This site poses a problem of charge and shape. It is crowded with arginines, each with a positive tip and a long, partly nonpolar stem, set among small hydrophobic residues and exposed backbone. A binder has to find the side chains that suit this mixture. The target is ribose 5-phosphate isomerase B from unclassified Elusimicrobiota, possibly a single domain of it, and the binder is an antibody Fv.

Target sequence: MRIALGADHGGFPAKDALARRLIRAGHAVVDFGTDSEASTDYPDYARAVGRAVARGRVDRGVLICGTGIGMSIAANKVPGVRAAVVWNDKTAALAAEHNGANVLCLGGRVHSKAAIARMVAVWLATPFGEGRHARRLRKIARMEKGGDR

Starting design: VH: QVQLQQSGPGLVKPSQTLSLTCGISGDSLTNKDAEWNWLRQSPSRGLEWLGRTIYLNSILNDYAVSMKSRITINPDTSRNQFSLQLNSVTPEDTAVYYCARFLVVPRPGGQEDVGVWGRGTLVTVSS VL: QSVLTQPPSASGTPGQRVTISCSGSSSNILNGVVNWYQQVPGKPPKLLIYYNNERESGVSDRFSGSKSGTSASLAISGLQSEDEADYYCEAWDNILKAGVFGGGTKLTVL

All structures are computed, and every effect on binding is a judgment drawn from how a prediction model rates the interface, never a measurement. H: and L: mark heavy- and light-chain residues, numbered sequentially along each chain, while target residues have no prefix. Each candidate is built on and compared with the reference, the best design so far.

What does L:L30I do in CDR-L1? The candidate ranks lower. Leucine rests against A141, whereas isoleucine only grazes A141 and E144, and the salt bridge from L:K97 to D59 disappears. Branching nearer the backbone probably fits this spot less well.

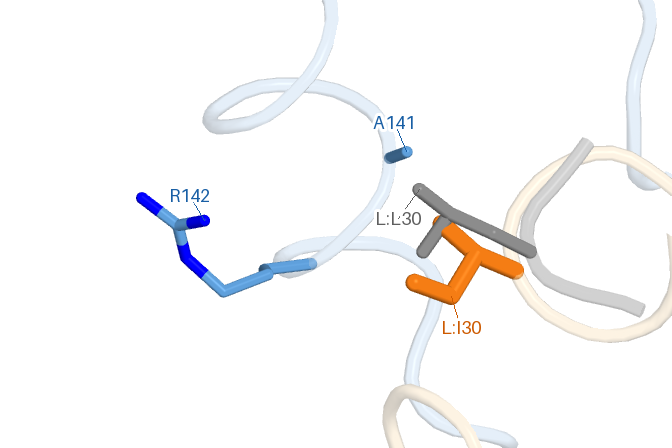
L:L30I beside A141 and R142, with the old side chain gray, the new one orange and target residues blue. Throughout, dashed lines are the polar contacts of just the one model drawn; the description keeps to bonds found in a majority of the models.

How does H:A34Q fare in CDR-H1? The modelled interface is essentially unchanged, and the reference stays. Both residues hydrogen-bond to R57 through their backbone, a contact that glutamine's longer side chain does nothing to extend.

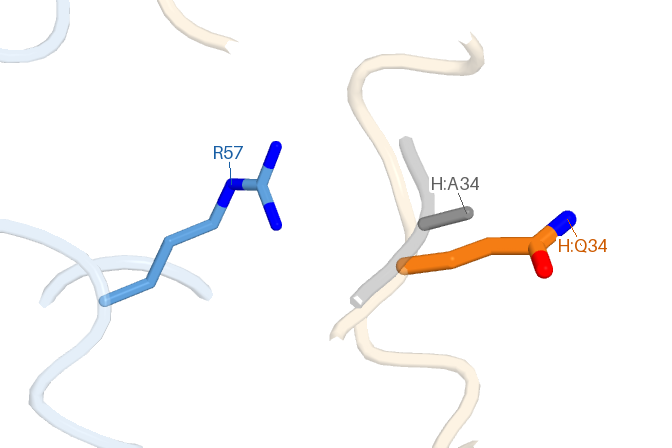
H:A34Q next to R57.

What follows from H:F102R in CDR-H3? It is predicted to weaken binding greatly. Phenylalanine lies against R55, and arginine puts a positive charge there instead, so repulsion and lost packing are likely causes. H:V105 also leaves F32, and L:K97 loses D59.

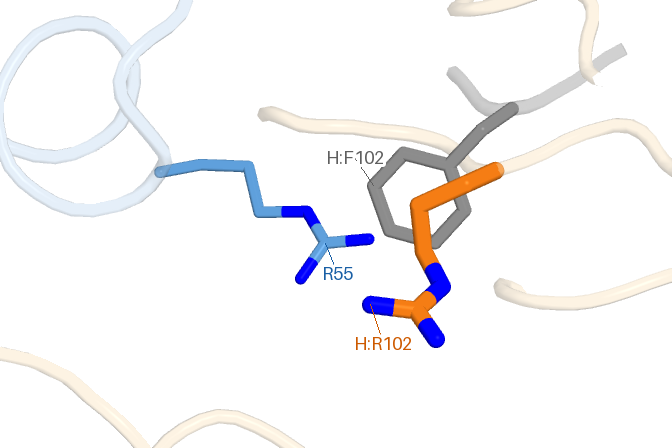
H:F102R next to R55.

How do H:A34E + H:I54D + H:F102D + L:N53W work together, spread over the heavy-chain loops and CDR-L2? This candidate ranks far lower. H:D54 forms a salt bridge with R57 and H:D102 with R55, but H:A34 and H:Y55 no longer supply their backbone bonds to R57. Tryptophan lies against P79, K145 and G146, giving up asparagine's bond to G147. No single substitution can be blamed, yet new salt bridges evidently do not guarantee a gain.

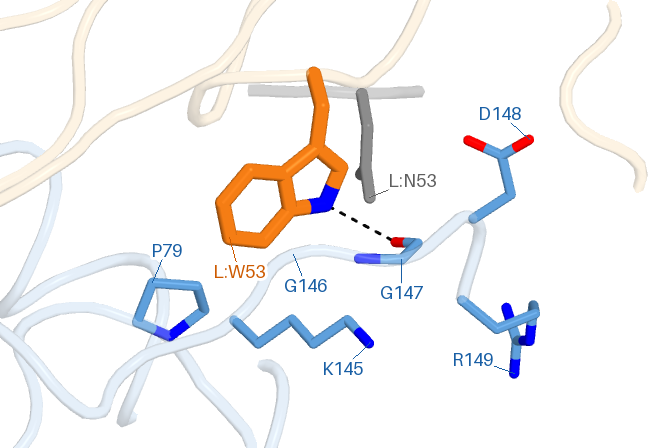
L:N53W near P79, K145, G146 and G147.

What about H:R52K in CDR-H2? The modelled interface deteriorates sharply. Arginine hydrogen-bonds to the backbone of G56, despite sitting near the like-charged R2. Lysine merely brushes G56 and R57, and H:K32 and H:Y55 lose contacts too. Since the charge is the same, arginine's reach and bonding geometry seem to be what matter.

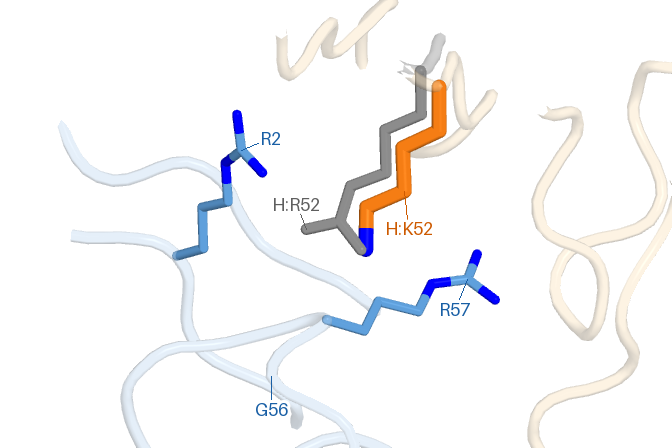
H:R52K among R2, G56 and R57.

Where does H:R52Y + L:Y51T, in the second CDR of each chain, lead? By the model, it is far less likely to bind. The pair removes both the arginine that bonds to G56 and the ring that covers R51 and R55. The complex cannot be placed with confidence, so there are no new contacts to interpret.

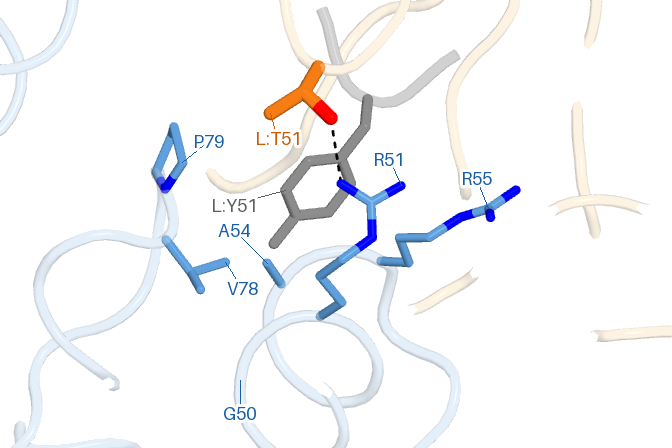
L:Y51T with R51, A54, R55 and P79.

What is the effect of H:N57S in CDR-H2? It ranks about level and is not adopted. Serine keeps asparagine's hydrogen bonds to the V29 backbone and adds a contact with I23. Either small polar residue appears to suit this strand.

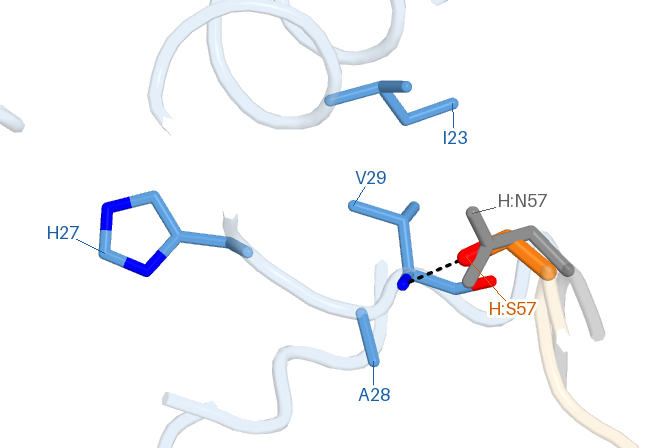
H:N57S beside I23, A28 and V29.

What happens with H:Y55T + H:N57R + H:F102M + L:N31D, in CDR-H2, CDR-H3 and CDR-L1? The combination is predicted to weaken binding. H:R57 pairs with the target's D35 and L:D31 with R82. However, the backbone bonds to V29 and from H:Y55 to R57 vanish, and methionine scarcely reaches R55. These losses may outweigh the salt bridges, though their shares cannot be separated.

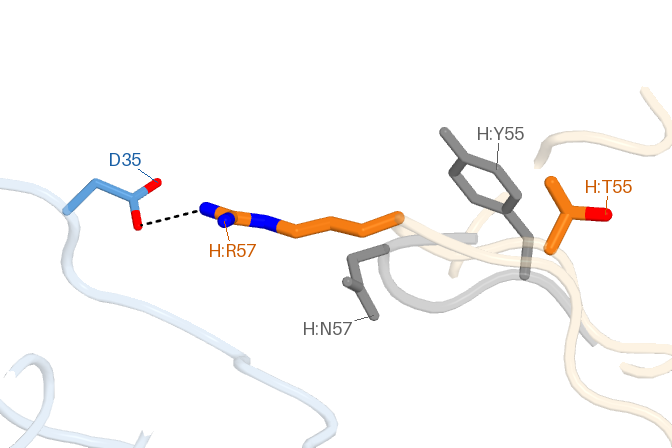
H:N57R and H:Y55T with the target's D35, the old binder overlaid on the new pose.

How does the model judge L:Y51E in CDR-L2? The candidate ranks far lower. Glutamate forms a salt bridge with R51, but the ring's packing against R51 and R55 is gone. The binder shifts, gaining contacts at R2 and R51 while H:K32 and H:Y55 lose theirs. A broad ring appears to position it better than a charge pair does.

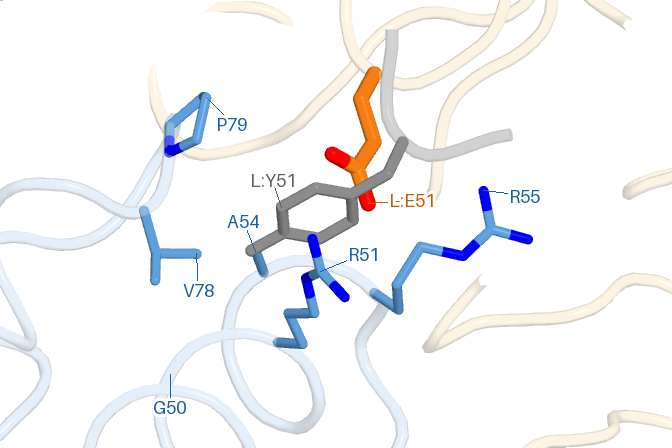
L:Y51E with R51, A54, R55 and P79.

What comes of H:Y55E + H:L56I + L:L30P + L:Y51F, in CDR-H2, CDR-L1 and CDR-L2? The modelled interface deteriorates. Glutamate drops the backbone bond to R57, and isoleucine keeps V30 but loses R2 and A28. Proline meets K145 instead of A141, and phenylalanine covers R51 without R55. Packing thins in several places, with no one cause isolated.

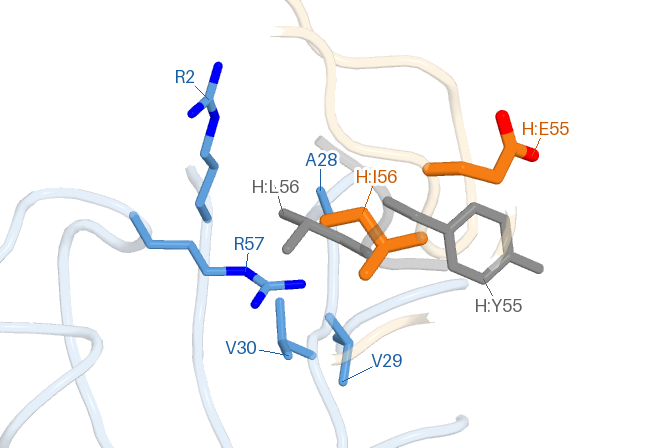
H:L56I and H:Y55E near R2, A28, V30 and R57.

What does L:G99Y do in CDR-L3? It is predicted to strengthen binding and becomes the reference. Glycine makes no lasting contact, whereas tyrosine settles against R55. Aromatic rings pair well with arginine, which plausibly outweighs the loss of H:K32's bond to D31.

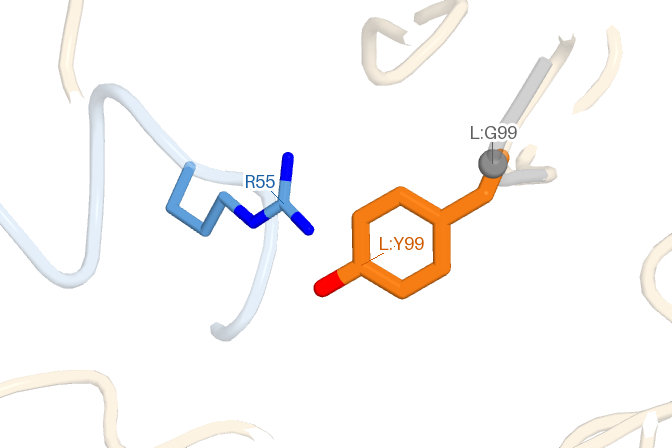
L:G99Y next to R55.

How does H:D33L + H:E35D + H:N57S + H:P106L fare across the heavy-chain loops? It ranks higher, and the whole set is carried forward. H:L33 packs against F32 and H:L106 against A48, where the old residues hardly met the target, while H:V105 releases both. H:D35, like the glutamate before it, only skims R57, and serine preserves the V29 bonds. The new nonpolar packing may help, but the credit belongs to the group.

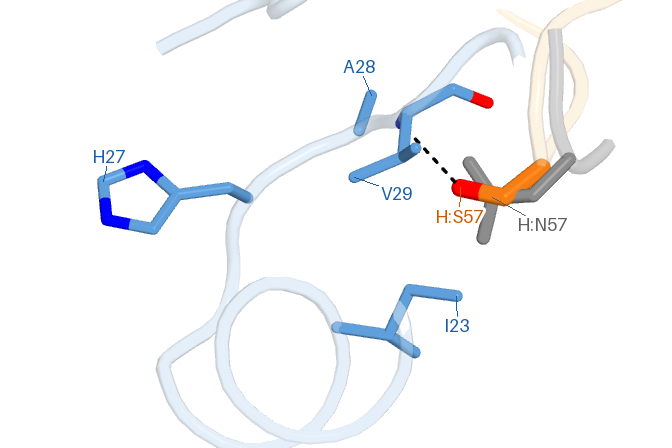
H:N57S beside I23, A28 and V29.

What changes with H:L106Q in CDR-H3? Predicted binding holds about steady, so leucine stays. Glutamine gives up A48 and just grazes R47, while L:L30 gains R142 and L:V33 loses A54. Leucine's contact with A48 therefore looks dispensable.

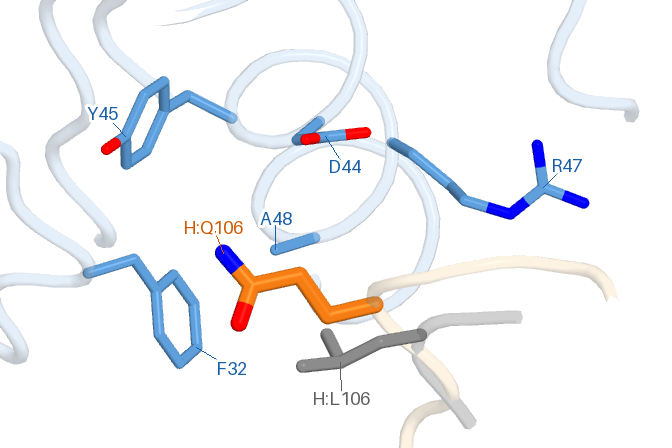
H:L106Q near F32, R47 and A48.

And H:V105P, one position earlier? The modelled interface improves, making this the reference. Valine only brushes R51 by now, whereas proline packs against it and accepts a hydrogen bond through its backbone. The rigid ring may hold the loop in a suitable shape.

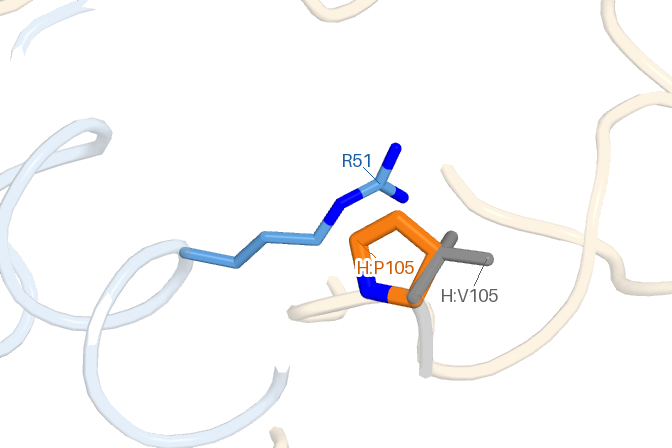
H:V105P next to R51.

What does H:L60V do in CDR-H2? The ranking barely moves, and the reference is kept. The shorter valine retains R2 but loses A28. Around R57, contacts from H:L33 and H:I54 replace one from H:Y55, so the changes may roughly cancel.

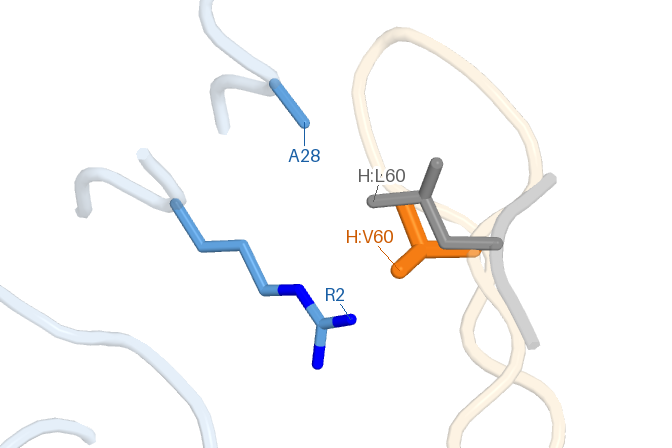
H:L60V beside R2 and A28.

How does H:V104I + L:N31F perform, in CDR-H3 and CDR-L1? By the model it is more likely to bind, and it becomes the reference. Isoleucine adds R55 to valine's contacts with R51, A52 and R57. Phenylalanine trades a hydrogen bond to R82 for packing against L137, R138 and A141. H:D35 now forms a salt bridge with R57, although some hydrogen bonds to R57 and G147 lapse. Fuller nonpolar coverage is a plausible reason, but neither substitution is tested alone.

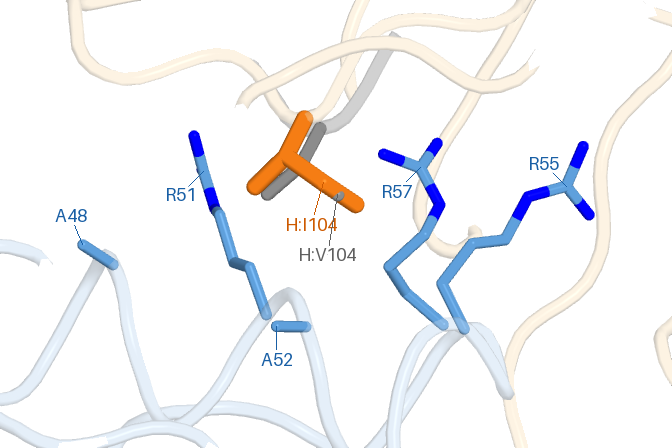
H:V104I among R51, A52, R55 and R57.

What results from H:R52Y + H:I54Y + H:I104D + L:L30D, in CDR-H2, CDR-H3 and CDR-L1? It ranks far lower and is set aside. It replaces the arginine that bonds to G56 and the aliphatic residues that cover R57, R51 and the helix around A141. The model finds no dependable placement, so contacts cannot show which change matters most.

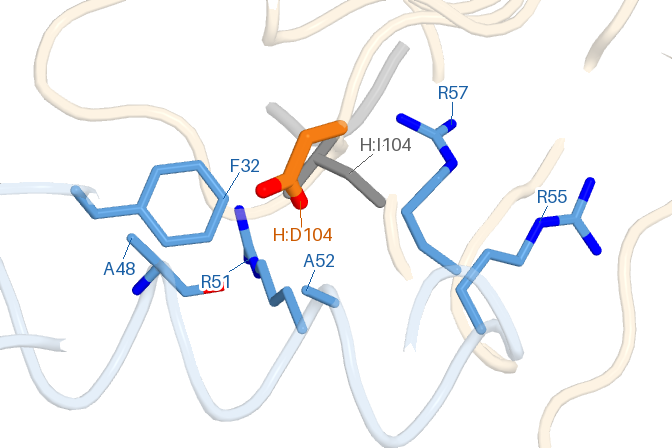
H:I104D near R51, A52, R55 and R57, the candidate overlaid on the earlier design's pose.

The best design overall carries H:D33L + H:E35D + H:N57S + H:V104I + H:V105P + H:P106L + L:N31F + L:G99Y. It ranks far above the start, and its interface is predicted with confidence.

Final design: VH: QVQLQQSGPGLVKPSQTLSLTCGISGDSLTNKLADWNWLRQSPSRGLEWLGRTIYLSSILNDYAVSMKSRITINPDTSRNQFSLQLNSVTPEDTAVYYCARFLIPLRPGGQEDVGVWGRGTLVTVSS VL: QSVLTQPPSASGTPGQRVTISCSGSSSNILFGVVNWYQQVPGKPPKLLIYYNNERESGVSDRFSGSKSGTSASLAISGLQSEDEADYYCEAWDNILKAYVFGGGTKLTVL

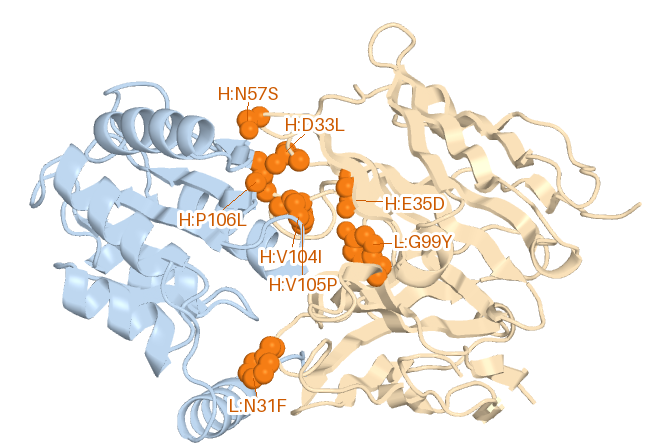
The final complex, with the target pale blue, the binder pale orange and side chains that differ from the start as orange spheres.

The predictions favor covering the target's R51, R55 and R57 with rings and nonpolar side chains: tyrosine at L:51 and L:99, tryptophan at L:92, isoleucine at H:54 and H:104, and proline at H:105, with phenylalanine retained at H:102. Around this core, the favored design places H:L33 on F32, H:L56 on V30, and L:L30 and L:F31 on the helix bearing A141.

Among polar contacts, the predictions favor arginine at H:52 for the G56 backbone and serine or asparagine at H:57 for V29. Salt bridges accompany the packing, from H:D35 to R57, H:D62 to R2, L:E54 to R51, L:E90 to R55 and L:K97 to D59. H:34, H:60 and H:106 tolerate some change. The model disfavors adding positive charge beside R55, replacing H:R52 even with lysine, and giving up ring packing or backbone hydrogen bonds to gain a salt bridge.